Researcher: The target is a bacterial RNase H type-1 domain-containing protein: MSAPAALHLYVDGASRGNPGEAAFGVHVTDERGRTVAELKGYLGRATNNVAEYQALVHGLRWAFEQGARRVKVFSDSELLVRQMGGAYRVKNPGLLALHREARELRGRFEHTSIAHVPRERNREADRLANLALDERAAKPE

The starting minibinder is: DADLRALRAGLARVERMPDDEPGSFTWHRFFREFREGLSQEMFLRFARASLKVDLSTRRSAVEFARRFIRSQQ

This is the structural model for those sequences.
């Protein structure tokens, strides 16, 4: 008997400046690496770390809405991975709220994991975040 | 119908969870009480609705479940 299949969430935040115009990207795959969904969105002005956390939260919310039971998250942000794993305290109030939301969302699943991946292994999530920024720039207010 | 009965059974199980013990209530345990008893369609509706409310305590989770059940009757 095998465990239920997991969704893999590759998450990335981008900003043009820190803070600056920011966006998130999430590349969702099955366990074989096949694309299940591509998520992106403009975040307004934010720091890079806020954008990274927003990507995590959006990915987890989406996965839960799909009824996923198991989720594996991959991030190229060492800070996010260490903070979510409990190794680093979250002191920044803006990050603390997002950190709490991510922990609450993770608790809804039967299993979650968050692991670091090198940036070159996170290219699709990066592409999605930058696409959201590019689309926003083409349609200014 | 079967989903309504399963929702009520899940609520009863959650209502019996201890209130005051550290670690006695978790979101995983809350959703587990409903996931196995509900059709996939109903569980997804329940899950999506839960994202709009605060489930930080057993009390808030019970209140959510009761309200959801009323909305399905």
């Amino acid at each position: 008997m095998s465990a239920p299949a997991a969704l893999h969430l590759y998450v990335d935040g981008a900003s043009r400046g820190n803070p600056g115009e920011a966006a998130f990207g999430v590349h969702v795959t099955d366990e074989r690496g096949r694309t299940v969904a591509e998520l992106k969105g403009y975040l307004g002005r934010a720091t890079n770390n806020v954008a990274e956390y927003q990507a995590l939260v959006h990915g987890l919310r989406w996965a839960f809405e799909q009824g996923a039971r198991r989720v594996k998250v991959f991030s190229d942000s060492e800070l996010l991975v260490r903070q979510m794993g409990g190794a680093y305290r979250v002191k920044n109030p803006g990050l603390l709220a997002l950190h709490r939301e991510a922990r609450e969302l993770r608790g809804r699943f039967e299993h979650t994991s968050i692991a670091h991946v090198p940036r070159e292994r996170n290219r699709e999530a990066d592409r999605l975040a930058n696409l959201a920024l590019d689309e926003r720039a083409a349609k200014p207010e | 119908d079967a989903d309504l009965r399963a929702l009520r059974a899940g609520l009863a199980r959650v209502e019996r969870m201890p209130d005051d013990e550290p670690g006695s209530f978790t979101w995983h345990r809350f959703f587990r009480e409903f996931r196995e008893g509900l059709s996939q369609e109903m569980f997804l509706r329940f899950a999506r609705a839960s994202l709009k409310v605060d489930l930080s305590t057993r009390r808030s989770a019970v209140e959510f479940a009761r309200r959801f059940i009323r909305s399905q009757q």

Modeller: All structures, gains, losses and neutral effects here are computed estimates, not measurements.

Researcher: How does the L51W mutant bind compared with the starting design?

Modeller: Far more weakly, by prediction. Leu51, in a binder loop, rests against target Phe64 and Glu65. With tryptophan there is no reliable bound structure, perhaps because the rings are too bulky.

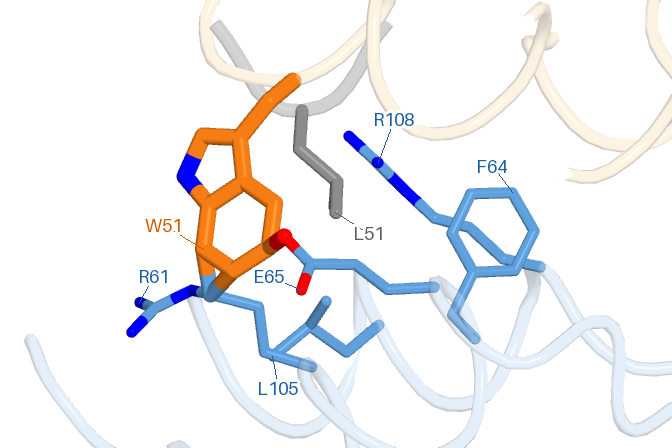
L51W near target Phe64 and Glu65, with the old side chain gray, the new one orange and target residues blue. The close-ups each come from a single predicted structure, whose polar contacts are dashed; the text goes by what most predictions agree on, which may be fewer bonds.

Researcher: How would you describe the impact of R35W+A47Y?

Modeller: Strongly negative, the predictions say. In binder helix 2, Arg35 hydrogen-bonds to the target's Gly67 backbone; in helix 3, Ala47 meets target Phe64. The mutant finds no convincing placement. Crowding is plausible, but either substitution could be responsible.

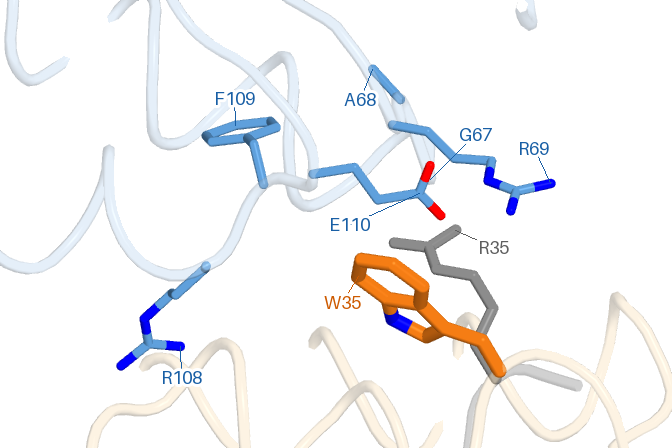
R35W overlaid on the earlier pose, near target Gly67 and Arg69.

Researcher: Is S50L an upgrade?

Modeller: No, it's a large predicted downgrade. Ser50 in binder helix 3 hydrogen-bonds to target Arg108. Leucine is larger and lacks the hydroxyl, which may explain why no dependable complex emerges.

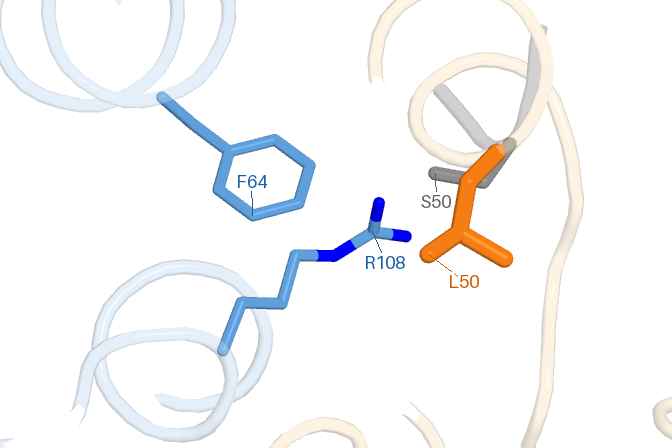
S50L overlaid on the earlier pose, near target Phe64 and Arg108.

Researcher: True or false: F43W changes binding very little.

Modeller: False; predicted binding improves greatly, making this the incumbent, the design to build on and compare against. Phe43 in binder helix 3 has no steady target contact. Tryptophan lies against target Phe64 and Gly67 and hydrogen-bonds to the backbone of Phe64 and Glu65, probably thanks to its longer reach and ring NH. Binder Leu44 also gains contact with target Glu65, while binder Arg48 loses its bond to that residue's backbone.

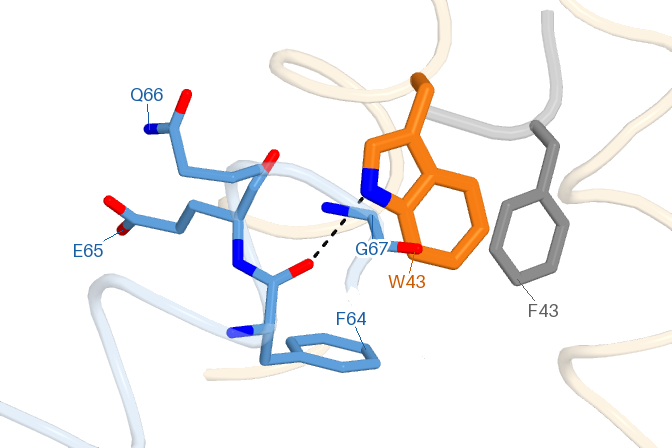
F43W beside target Phe64, Glu65 and Gly67.

Researcher: Is binding lower or higher after H28K?

Modeller: Much lower, as modelled. Like His28 in binder helix 2, lysine bonds backbone to backbone with target Gly107 and touches Phe109 and Glu110. Binder Arg32 even gains a salt bridge to target Glu110, so the contacts don't explain the loss.

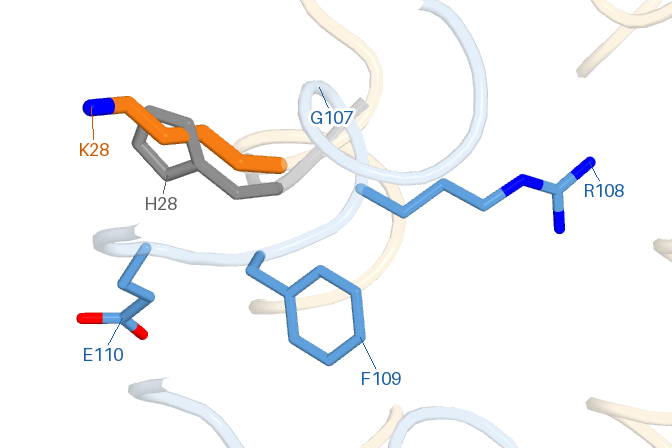
H28K beside target Gly107, Phe109 and Glu110.

Researcher: How does the L44R mutant compare with the incumbent?

Modeller: It's predicted to bind more tightly, and becomes the incumbent. Leu44 in binder helix 3 leans on target Glu65, whereas arginine only grazes Glu65 and Gln66. A positive charge may suit that acidic, polar patch, though such light contact is thin evidence.

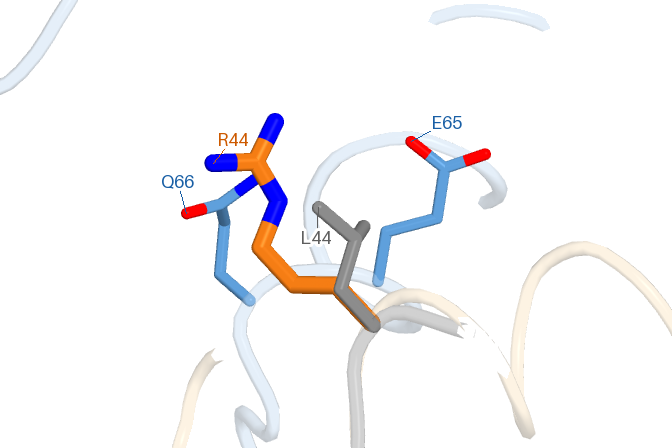
L44R beside target Glu65 and Gln66.

Researcher: What is the impact of L55I?

Modeller: Negligible, by prediction, so the incumbent stays. Either isomer in this binder loop just brushes target Arg108, so the altered branching probably has little to act on.

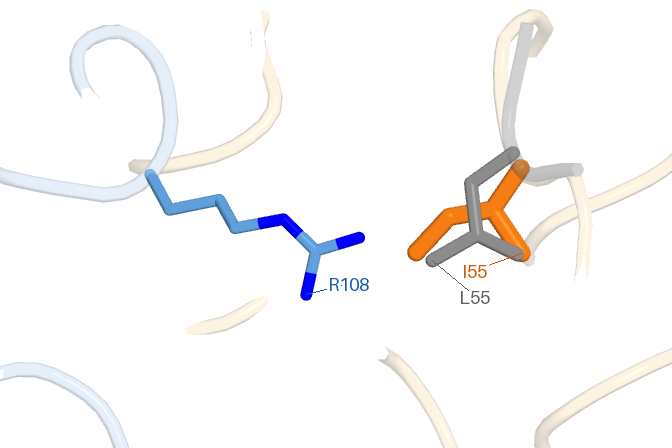
L55I near target Arg108.

Researcher: Is F31R+S50A an upgrade over the incumbent?

Modeller: No, it's a steep computed downgrade. Phe31 in binder helix 2 nestles against target Phe64 and Arg108. Arginine still meets Phe64, reaches target Arg69 and bonds to the backbone of Gly67, Ala68 and Arg108. But binder Ala50 loses serine's hydrogen bonding to Arg108, and binder His28 its bond to target Gly107. New hydrogen bonds need not repay lost ones, and neither substitution can be blamed alone here.

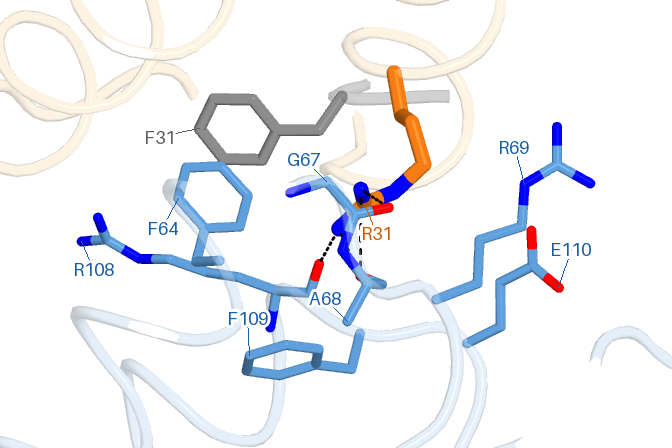
F31R among target Phe64, Gly67, Ala68, Arg69 and Arg108.

Researcher: True or false: F31D+L51Y makes little difference.

Modeller: False; modelled binding deteriorates sharply, leaving no trustworthy pose. Binder Phe31 and Leu51 both touch target Phe64. A carboxylate at one position and a larger ring at the other could each spoil that hydrophobic cluster.

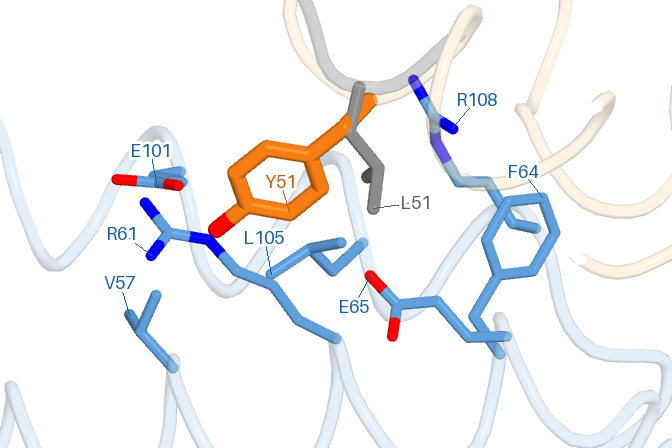
L51Y overlaid on the earlier pose, near target Arg61, Phe64 and Glu65.

Researcher: Is binding lower or higher after H28Y+R35Q?

Modeller: Neither; the prediction is essentially the same, and the incumbent stays. Tyrosine keeps the contacts of binder His28 along target Gly107 to Glu110. Glutamine loses binder Arg35's contact with target Arg69 but preserves the hydrogen bond to Gly67's backbone, something a neutral amide can also donate.

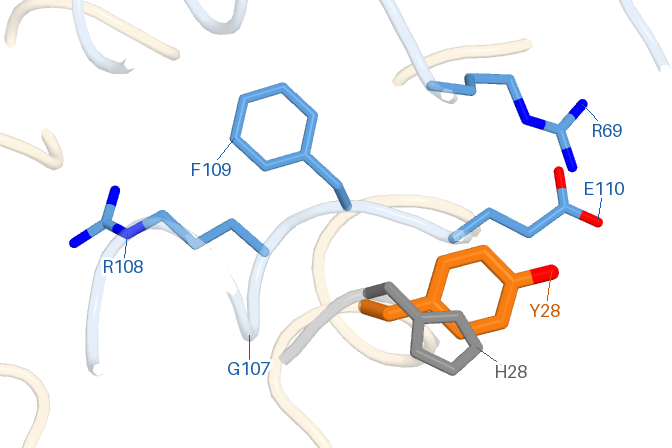
H28Y beside target Gly107, Arg108, Phe109 and Glu110.

Researcher: Describe how the F31I mutant binds.

Modeller: More weakly than the incumbent, by prediction. Isoleucine retains binder Phe31's contact with target Phe64 but loses Arg108. Hydrophobicity alone seems insufficient: a flat ring can offer a broad face to both an aromatic neighbour and an arginine.

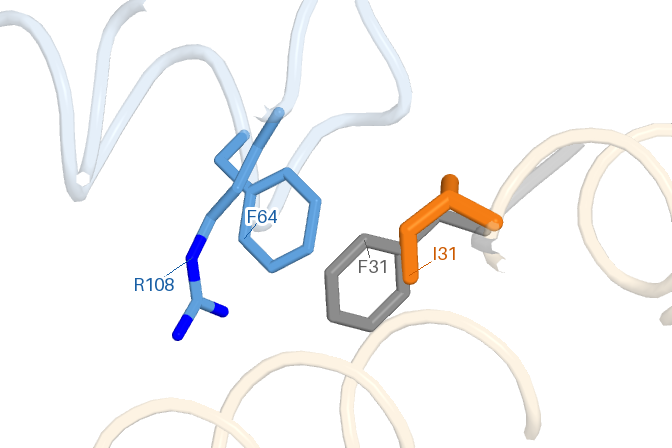
F31I near target Phe64 and Arg108.

Researcher: How would you describe the impact of W43I?

Modeller: Strongly negative, as computed. Binder Trp43 covers target Phe64 and Gly67 and bonds to the nearby backbone. Isoleucine, shorter and without a side-chain donor, merely skims Gly67. Binder His28 also loses its bond to target Gly107, suggesting that tryptophan helps seat the wider interface.

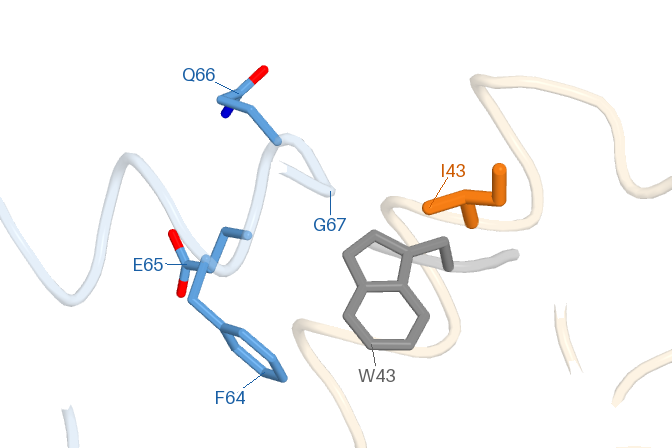
W43I near target Phe64, Glu65 and Gly67.

Researcher: Is R35D an upgrade?

Modeller: No, a large downgrade is expected. Aspartate forms a salt bridge with target Arg69, but binder Glu36 loses its own bridge to that residue. Binder Arg35's hydrogen bond to the target's Gly67 backbone also disappears. The mutant apparently just exchanges bridges while giving up a donor.

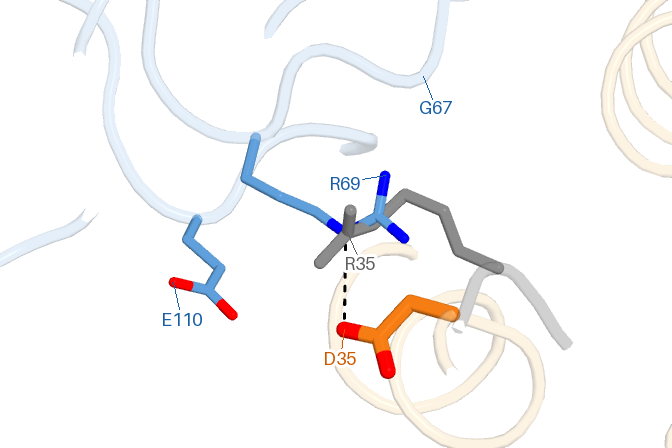
R35D beside target Gly67 and Arg69.

Researcher: True or false: E21D+W27A changes binding very little.

Modeller: False; predicted binding improves, and this becomes the incumbent. Binder loop position 21 has no lasting target contact with either acid. In binder helix 2, Trp27 touches target Gly107 and Arg108, while alanine keeps only Arg108. Binder Arg35 gains a bond to the target's Ala68 backbone, though it and binder Leu51 lose some packing. Removing bulk may let the helix settle, but neither substitution is tested alone.

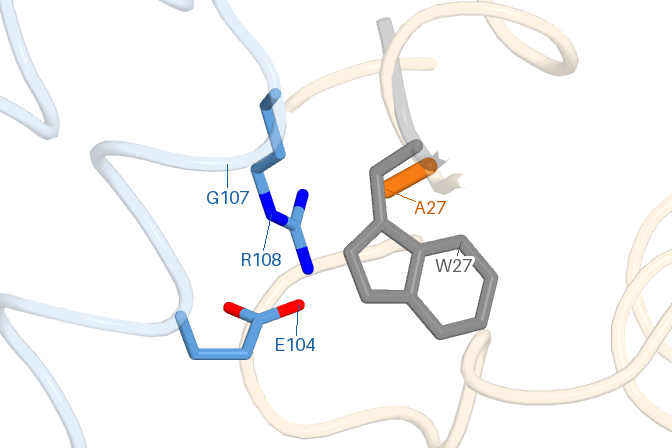
W27A near target Glu104, Gly107 and Arg108.

Researcher: Is binding lower or higher after F31R alone?

Modeller: Far lower, by prediction, with no credible bound arrangement. Replacing binder Phe31 removes the ring against target Phe64 and Arg108, and probably puts like charges together. Here arginine is harmful even with binder Ser50 intact.

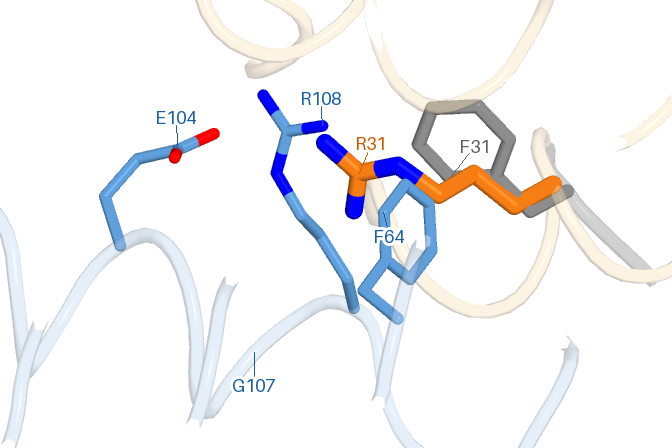
F31R overlaid on the earlier pose, near target Phe64 and Arg108.

Researcher: How does the H28F mutant bind?

Modeller: About as well as the incumbent in the predictions, so histidine stays. Phenylalanine retains the backbone bond to target Gly107 and contact with Phe109 and Glu110, adding Arg108. Binder position 28 seems to want a ring more than histidine's particular polarity.

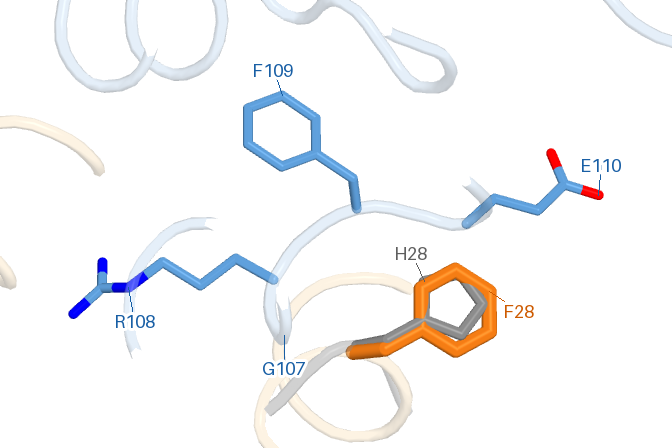
H28F beside target Gly107, Arg108, Phe109 and Glu110.

Researcher: What impact does W43Y have?

Modeller: A strongly negative one, as modelled. Tyrosine still touches target Gly67, but loses binder Trp43's packing against target Phe64 and the bond to its backbone. Although tyrosine is an aromatic donor too, it presumably lacks the geometry to do both jobs.

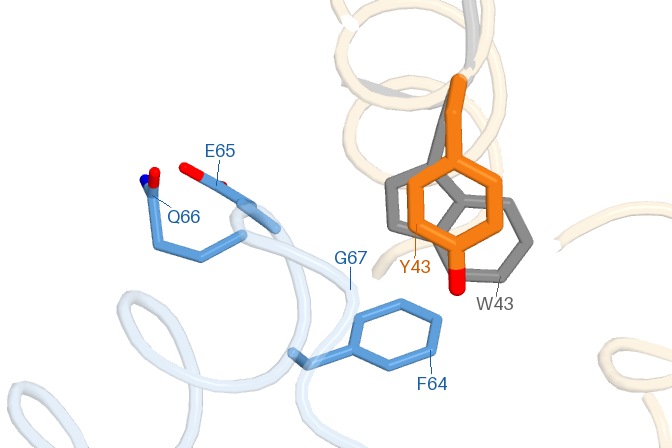
W43Y near target Phe64 and Gly67.

Researcher: Is H28K+F46L an upgrade?

Modeller: No, it's a major predicted downgrade. Binder Lys28 touches target Gly107 but loses histidine's backbone bond there and its contact with Phe109 and Glu110. The binder shifts, its Arg35 trading bonds with target Gly67, Ala68 and Arg108 for bonds with Arg69 and Phe109. Position 46 in binder helix 3 has no steady target contact either way. H28K alone is damaging in an earlier background, though F46L may contribute.

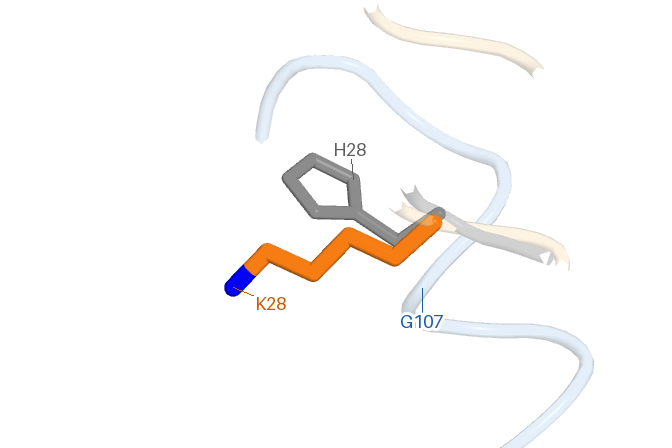
H28K near target Gly107, with the old binder overlaid on the new pose.

Researcher: Which design is best overall?

Modeller: The one carrying E21D+W27A+F43W+L44R, predicted to bind far better than the start, with a confidently modelled interface: DADLRALRAGLARVERMPDDDPGSFTAHRFFREFREGLSQEMWRRFARASLKVDLSTRRSAVEFARRFIRSQQ

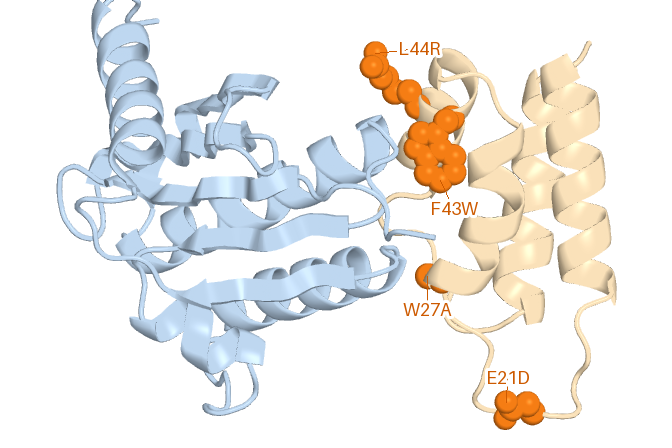
The final complex, with the target pale blue, the binder pale orange and side chains that differ from the start as orange spheres.

Researcher: What does this target want from a binder?

Modeller: The predictions favor packing around target Phe64 and Arg108, with hydrogen bonds to the neighbouring backbone. On the binder, that means tryptophan at 43, phenylalanine at 31, an aromatic ring at 28, and a flexible donor at 35, arginine or possibly glutamine. They also favor keeping Ser50 for its bonding to target Arg108, and arginine over leucine at 44, near target Glu65 and Gln66. Alanine suffices at binder position 27, at least alongside Asp21.

They argue against charge or an aliphatic substitute at binder position 31, lysine at 28, aspartate at 35, smaller residues at 43, and extra bulk at 50, 51 and possibly 47.